# Edits to a minibinder against a Clostridium Cro/CI family transcriptional regulator

The binder covered a mostly helical surface of its target, a Cro/CI family transcriptional regulator from Clostridium. Aliphatic side chains and a tyrosine formed a hydrophobic patch there, bordered by acidic residues and lysines.

Target sequence: MSSQFKKNRKNKLIDLRVKNNLSRSYVADKIGTSEDCIARIENSKQKIILDEHAVRLAKVYRVSLDDIYVASIQKSEL

Starting binder, 70 residues: PSVEEFIREVAGEIPEDHQRVLRRMVRRIRRVLEEGPEEQSEEEMERLLREFLGLFRRNPEEIVEIARAQ

Modelled complex:
Amino acid sequence: MSSQFKKNRKNKLIDLRVKNNLSRSYVADKIGTSEDCIARIENSKQKIILDEHAVRLAKVYRVSLDDIYVASIQKSEL
Amino acid sequence: PSVEEFIREVAGEIPEDHQRVLRRMVRRIRRVLEEGPEEQSEEEMERLLREFLGLFRRNPEEIVEIARAQ
């Protein structure tokens, strides 16, 4: 019961995807990765955004690359 | 090389217009890392910036084009 805080690792990449009304599967297809990879990136379990997938995400979400980096290190509001 | 030296190297390979975009992006990433509620080690911040700079260097025109289109 005690010690249950600080476990939410979801980042603002989820917020960007939901704002654009996109599914994980759609985004995965557009950038050439798996849906599971998108989920791990969105939960801060994988740092795949440090490659060309981040550039492709920027294109899909219609934001600049720094927006992707910033979103990946910010806690989700959802 | 230091992060500052790497920035100068990458900037020197691109037109001045693109240099302004690069420096603005680096400045914003650095600011968010410094102002975040979580403690960020200097080593971790430098690693992220070096990885971003490497990605920018490999795709400079594409990254600038996306930024300008918003």

In the starting design, the binder's second helix lay along the target from Asp66 to Ile73. Its third helix met target Leu50, Leu65 and Tyr69, and its fourth rested against target Val55 and Lys59.

All structures and binding changes here were computed predictions, and none was measured. Each step edited the best design so far, called the template, and was compared with it.

## Step 1: Leu55 to Tyr

When Tyr replaced Leu55 in the binder, predicted affinity for the target fell. The leucine, in the third helix, had fitted against target Asp51, Val55 and Leu65. Tyrosine kept Val55 but traded the other two for target Leu50, which suggested that the ring was too bulky for the same space. New contacts from binder Arg28 and Ile66 did not make up the difference, and the edit was dropped.

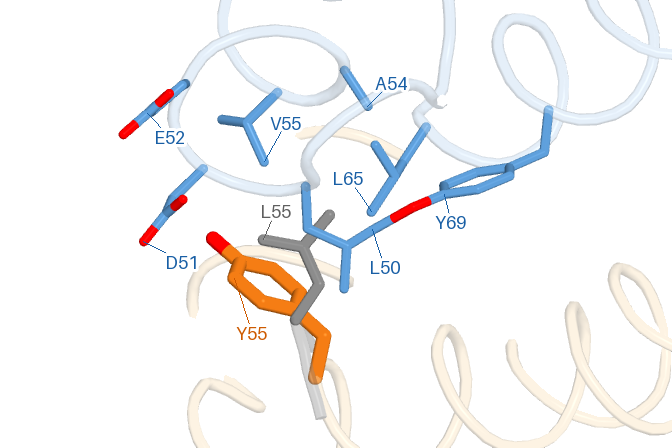
Leu55 to Tyr, with the old side chain in gray, the new one in orange and target residues, including Leu50, Val55 and Leu65, in blue. Here and below, any dashes link polar atoms that lie close in one sampled model; only those that persist from model to model count as bonds in the text.

## Step 2: Arg58 to Glu and Ile66 to Ser

Carrying Arg58 to Glu and Ile66 to Ser, the binder was predicted to bind far more weakly than the template. Binder Ile66, in the fourth helix, had covered target Val55, Ala58 and Lys59, while binder Arg58 had grazed target Leu50 and Glu52. The variant could not be placed reliably. Lost hydrophobic cover or a new acid near target Glu52 could have been responsible.

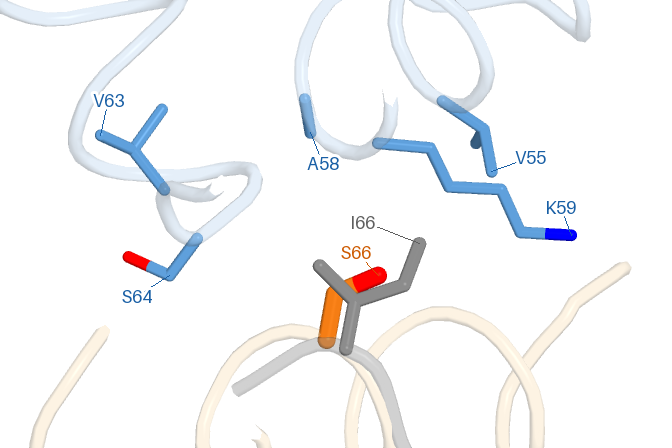
Ile66 to Ser beside target Val55, Ala58 and Lys59.

## Step 3: Ile63 to Thr

With Ile63 to Thr, computed binding went down sharply. This fourth-helix isoleucine had rested on target Val55 and Leu65, and no dependable pose emerged without it. Threonine is also branched, but smaller and more polar, so the patch probably needed a fully hydrophobic partner.

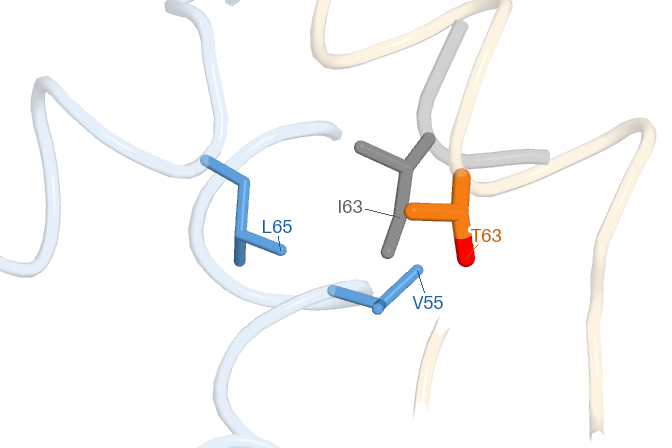
Ile63 to Thr beside target Val55 and Leu65.

## Step 4: Arg28 to His and Glu51 to Phe

The model suggested that Arg28 to His with Glu51 to Phe left affinity far lower than before. Binder Arg28, in the second helix, had formed salt bridges with target Asp66 and Asp67, and binder Glu51, in the third, had leaned on target Leu50. The shorter, mostly neutral histidine was unlikely to sustain those bridges. However, the new pose was uncertain, and the bulky phenylalanine may have shared the blame.

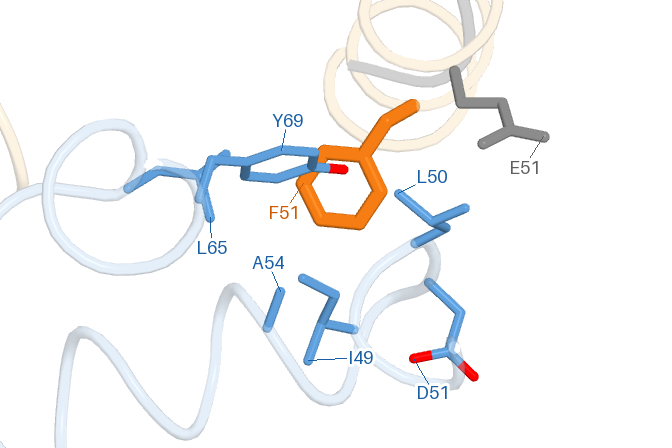
Glu51 to Phe, laid onto the template's pose, near target Ile49, Leu50 and Tyr69.

## Step 5: Leu48 to Phe and Ile66 to Arg

When Leu48 to Phe and Ile66 to Arg went into the binder, expected affinity fell. Binder Leu48, in the third helix, had only brushed target Leu50 and Tyr69. The arginine put a positive charge where isoleucine had lain against target Val55, Ala58 and Lys59. Repulsion from that lysine was plausible, as was crowding by the new ring, but there was no trustworthy pose to settle it.

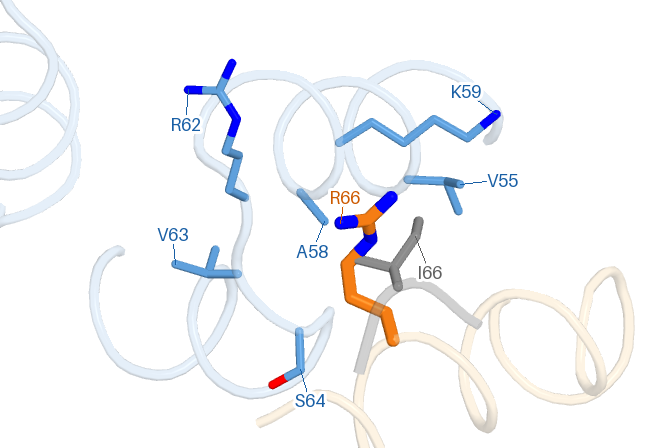
Ile66 to Arg beside target Val55, Lys59 and Arg62.

## Step 6: Arg28 to Lys and Ile66 to Met

Bearing Arg28 to Lys and Ile66 to Met, the binder was greatly impaired in predicted binding. Both edits were conservative, yet its placement became unclear. Lysine lacks the broad guanidinium group that had engaged target Asp66 and Asp67, and flexible methionine may have fitted less well against target Val55 and Ala58. The two effects could not be separated.

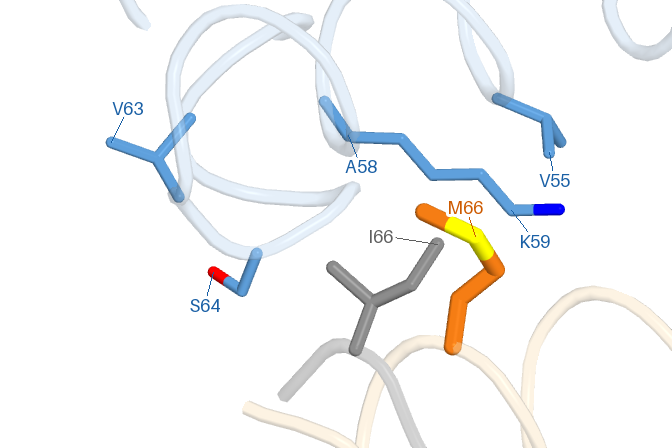
Ile66 to Met beside target Val55, Ala58 and Lys59.

## Step 7: Phe52 to Gly

Modelled binding dropped steeply with Phe52 to Gly. The ring had reached from the third helix to target Leu65 and Tyr69, in the middle of the hydrophobic patch, and the variant found no convincing pose. Losing that packing was the likely cause, although glycine may also have loosened the helix.

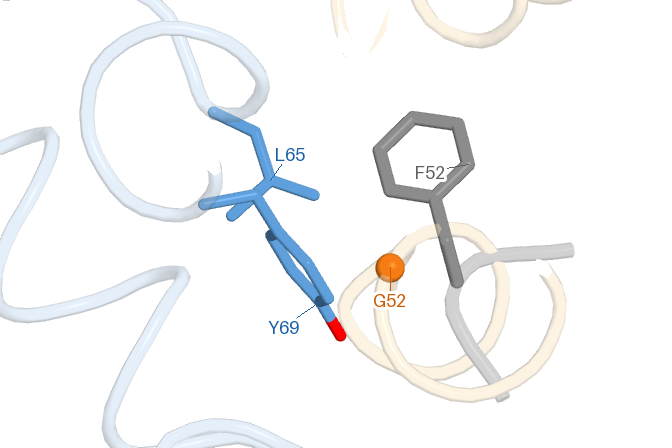
Phe52 to Gly, laid onto the template's pose, with target Leu65 and Tyr69.

## Step 8: Asn59 to Arg

According to the model, Asn59 to Arg left affinity much lower. The asparagine, in the binder loop between the third and fourth helices, had made only glancing contact with target Glu52. Arginine might have been expected to suit that acid, but no reliable pose resulted, and the contacts did not explain the loss. The starting design remained the template.

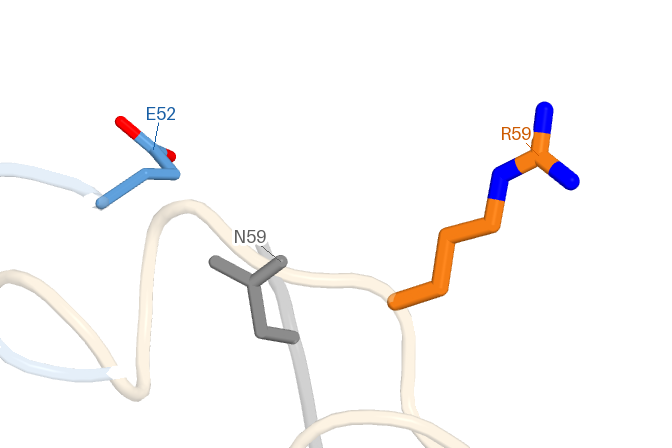
Asn59 to Arg, laid onto the template's pose, near target Glu52.

## Step 9: Leu33 to Phe and Glu51 to Gln

When Leu33 to Phe and Glu51 to Gln were put into the binder, predicted affinity rose greatly. Binder Phe33, in the second helix, met target Ile73 as the leucine had. Where Glu51 had simply leaned on target Leu50, binder Gln51 hydrogen-bonded to the backbone of target Ile49 and to target Tyr69, against which it also packed. Binder Arg28 gained contact with target Val70, and binder Val32 with target Gln74.

An amide can donate hydrogen bonds, which a carboxylate cannot, and it is easier to bury. That may have driven the gain, though the larger ring at position 33 could also have helped. Both edits entered the template.

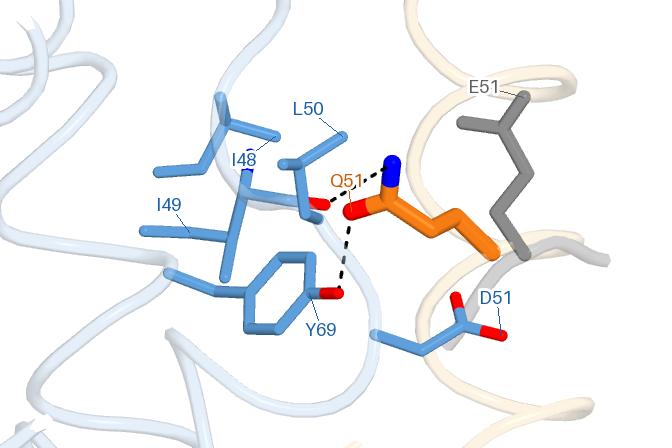
Glu51 to Gln among target Ile49, Leu50 and Tyr69.

## Step 10: Gln70 to Met

Carrying Gln70 to Met, the binder fell far below the new template in computed binding. Its terminal glutamine had lightly touched target Arg62, Val63 and Ser64, and the variant had no well-defined pose. A polar residue may have suited this edge better, but such faint contacts did not account for the size of the loss.

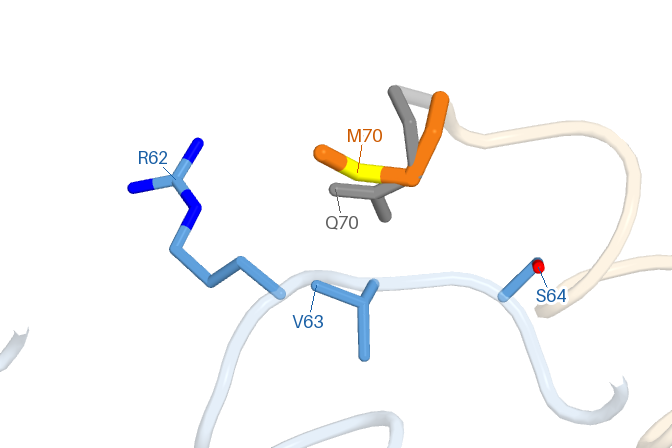
Gln70 to Met beside target Arg62, Val63 and Ser64.

## Step 11: Arg58 to His

With Arg58 to His, predicted binding went down a long way. In the current template, this third-helix arginine formed salt bridges with target Asp51 and Glu52. The variant could not be positioned with confidence, probably because histidine had neither the reach nor the steady positive charge to pair with those acids.

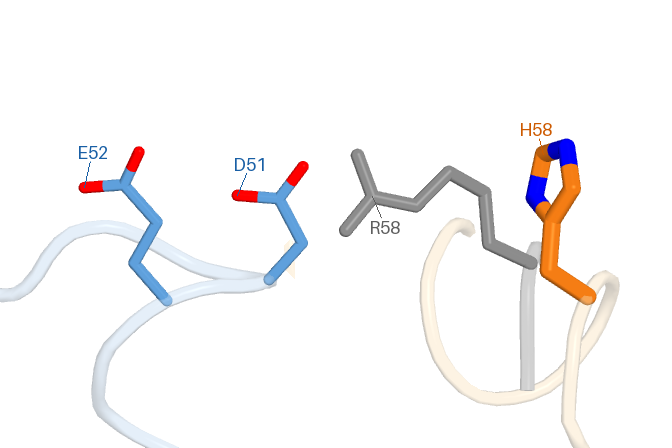
Arg58 to His opposite target Asp51 and Glu52.

## Step 12: Glu39 to Asp and Leu55 to Asp

The model indicated that Glu39 to Asp with Leu55 to Asp left affinity far lower. Binder Leu55 had packed against target Asp51, Leu65 and Tyr69. In a shifted pose, its replacement touched target Leu50 and hydrogen-bonded to Tyr69. Binder Gln51 lost its own bond to that tyrosine, and binder Ile29 came away from target Asp66 and Tyr69.

Binder loop position 39, previously without a steady partner, gained a salt bridge to target Lys75, but this and other new contacts did not rescue the variant. Placing an acid between target Asp51 and hydrophobic residues seemed the likelier source of harm.

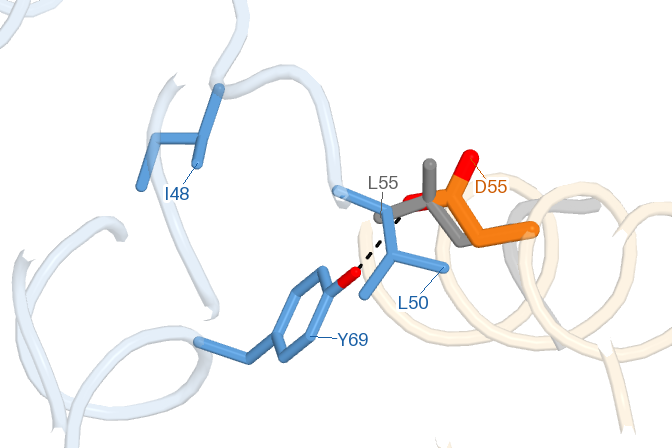
Leu55 to Asp, with the old binder laid onto the new pose, near target Ile48, Leu50 and Tyr69.

## Step 13: Ile14 to Leu and Glu44 to Asp

Once Ile14 to Leu and Glu44 to Asp were in the binder, expected affinity rose. Loop position 14 had no steady target contact before or after. Glu44, in the third helix, had none in this template either, and Asp44 only skimmed target Lys47. The contacts left the gain largely unexplained, and both edits were carried forward.

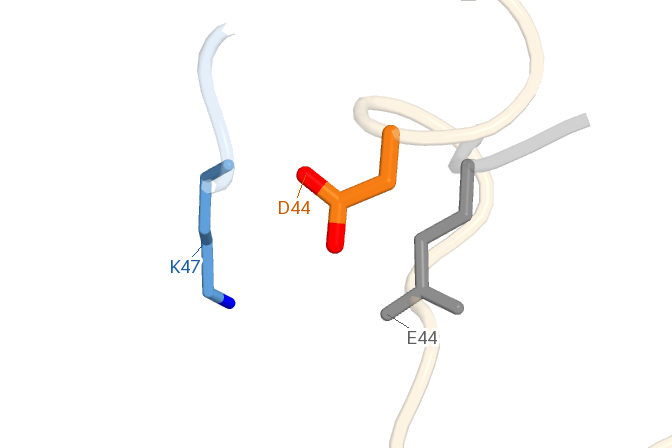
Glu44 to Asp near target Lys47.

## Step 14: Leu55 to Ala

Carrying Leu55 to Ala, the binder improved on the template in modelled binding. Alanine kept contact with target Asp51 and Leu65 while giving up target Val55 and Tyr69. Binder Gln51 gained a backbone hydrogen bond to that tyrosine, and binder Ile66 lost its packing against target Ser64. Since tyrosine had done worse here, as had aspartate in a paired edit, a small nonpolar residue may have let the third helix seat better. Ala55 joined the template.

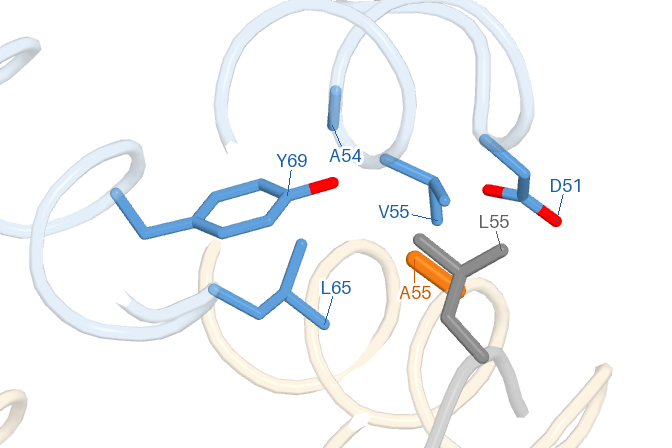
Leu55 to Ala among target Asp51, Val55, Leu65 and Tyr69.

## Step 15: Arg47 to Gly and Ile66 to Glu

Computed binding fell heavily with Arg47 to Gly and Ile66 to Glu. Binder Arg47 had lain against target Lys47 despite their like charges, while binder Ile66 by now only grazed target Val63 and Ser64. No reliable pose was found. Glycine may have cost packing and stability in the third helix, or glutamate may have been poorly tolerated near the target's nonpolar residues.

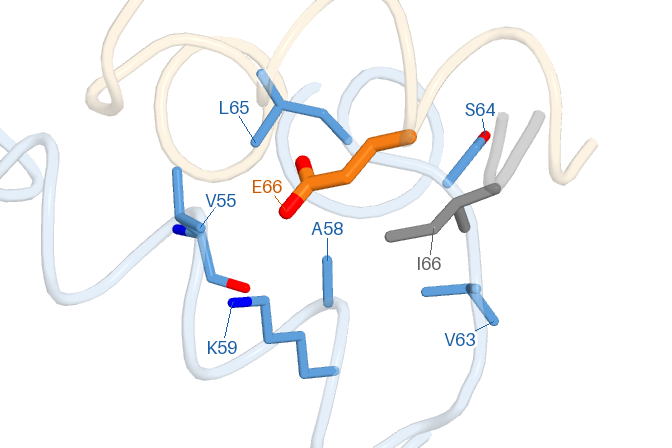
Ile66 to Glu, laid onto the template's pose, near target Lys59, Val63 and Ser64.

## Step 16: Arg47 to Ile and Leu48 to Ala

The model suggested that Arg47 to Ile with Leu48 to Ala left affinity far below the template's. Binder Leu48 had come to rest on target Tyr69 and Ile73, which alanine would probably have covered poorly. The pose was unresolved, however, and this variant also lacked binder Arg47, whose packing against target Lys47 may have outweighed any repulsion.

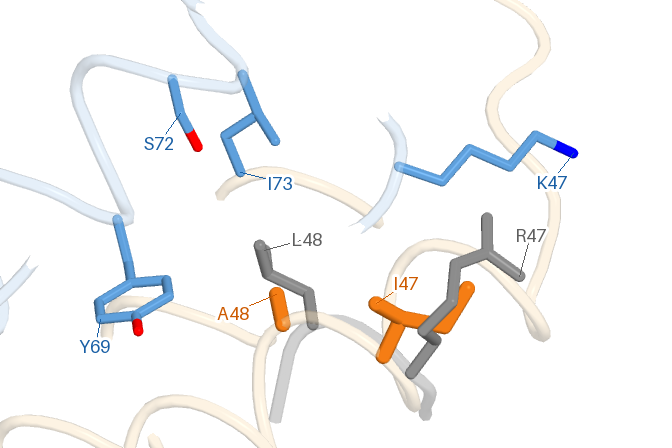
Arg47 to Ile and Leu48 to Ala, laid onto the template's pose, with target Lys47, Tyr69 and Ile73.

## Step 17: Phe52 to Ala

When Ala replaced Phe52 in the binder, predicted affinity fell sharply. The ring had spanned target Leu65, Asp66 and Tyr69, whereas alanine reached only Tyr69. Second-helix contacts also rearranged, with those to target Val70 from binder Arg28 and to target Gln74 from binder Val32 lost. Because helix-friendly alanine fared badly, as glycine had, the missing ring was the best explanation for both results.

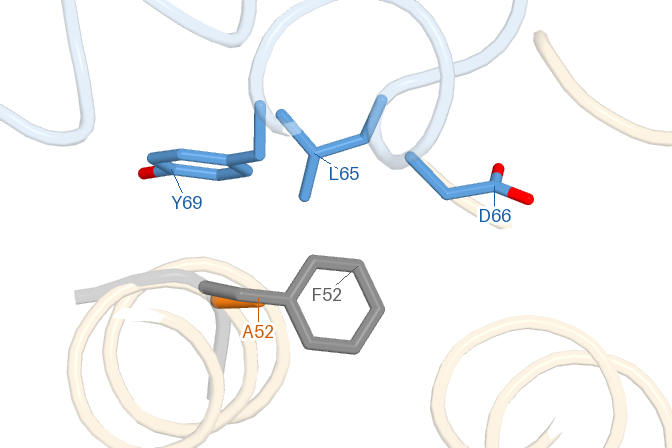
Phe52 to Ala beside target Leu65, Asp66 and Tyr69.

## Step 18: Met25 to Ser

Bearing Met25 to Ser, the binder was severely impaired in expected binding. The second-helix methionine had packed against target Asp66. Serine kept that contact and added a hydrogen bond to the same residue, and binder Asn59 reached target Val55, so the contacts did not explain the loss. Methionine's bulk may have supported the binder's own fold, and it stayed in the template.

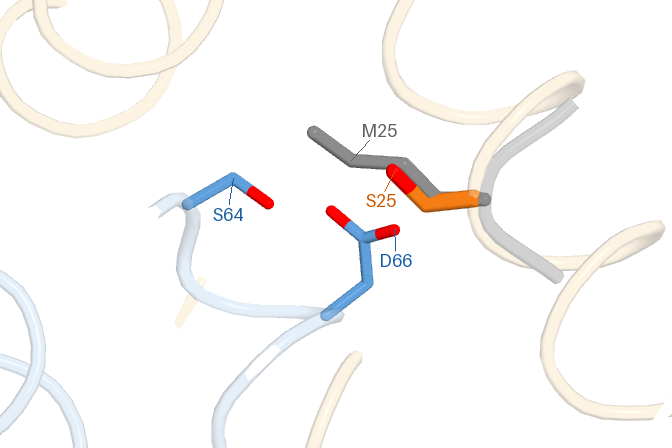
Met25 to Ser beside target Ser64 and Asp66.

## The resulting design and what the target favored

The best design overall came from step 14 and was predicted to bind far better than the start, with a confidently modelled interface. It carried Ile14 to Leu, Leu33 to Phe, Glu44 to Asp, Glu51 to Gln and Leu55 to Ala.

Final sequence: PSVEEFIREVAGELPEDHQRVLRRMVRRIRRVFEEGPEEQSEEDMERLLRQFLGAFRRNPEEIVEIARAQ

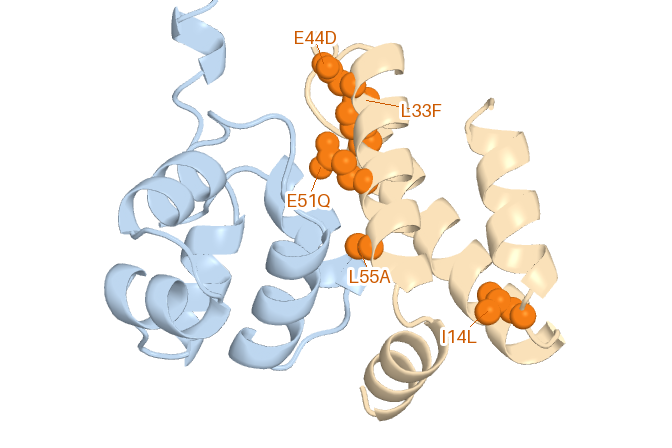
The whole final complex, with the target in pale blue, the binder in pale orange and the side chains that differ from the start as orange spheres.

The predictions favored hydrophobic cover over target Leu65, Tyr69 and Ile73. The clearest needs were a large nonpolar ring at binder position 52 and an aliphatic side chain at 63, with binder Leu48, Val32 and Phe33 extending the cover. Position 55 did best with a small nonpolar residue. At 51, a neutral amide bonded to the backbone of target Lys47 and Ile49, although its benefit was never separated from that of Phe33.

Around the patch, the favored designs kept binder Arg28 against target Asp66 and Asp67, and binder Arg58 near target Asp51. Binder Asp44 and Glu62 paired with target Lys47 and Lys59, respectively.

The predictions argued against shrinking binder Phe52, making position 63 polar, replacing Arg58 with histidine, or putting a ring or probably an acid at 55. They also favored keeping binder Met25, Asn59 and Gln70, whose replacement cost more than their contacts implied. Binder Arg28, Arg47, Leu48 and Ile66 were changed only in paired edits, all of which lowered predicted binding, so keeping them was the safer choice.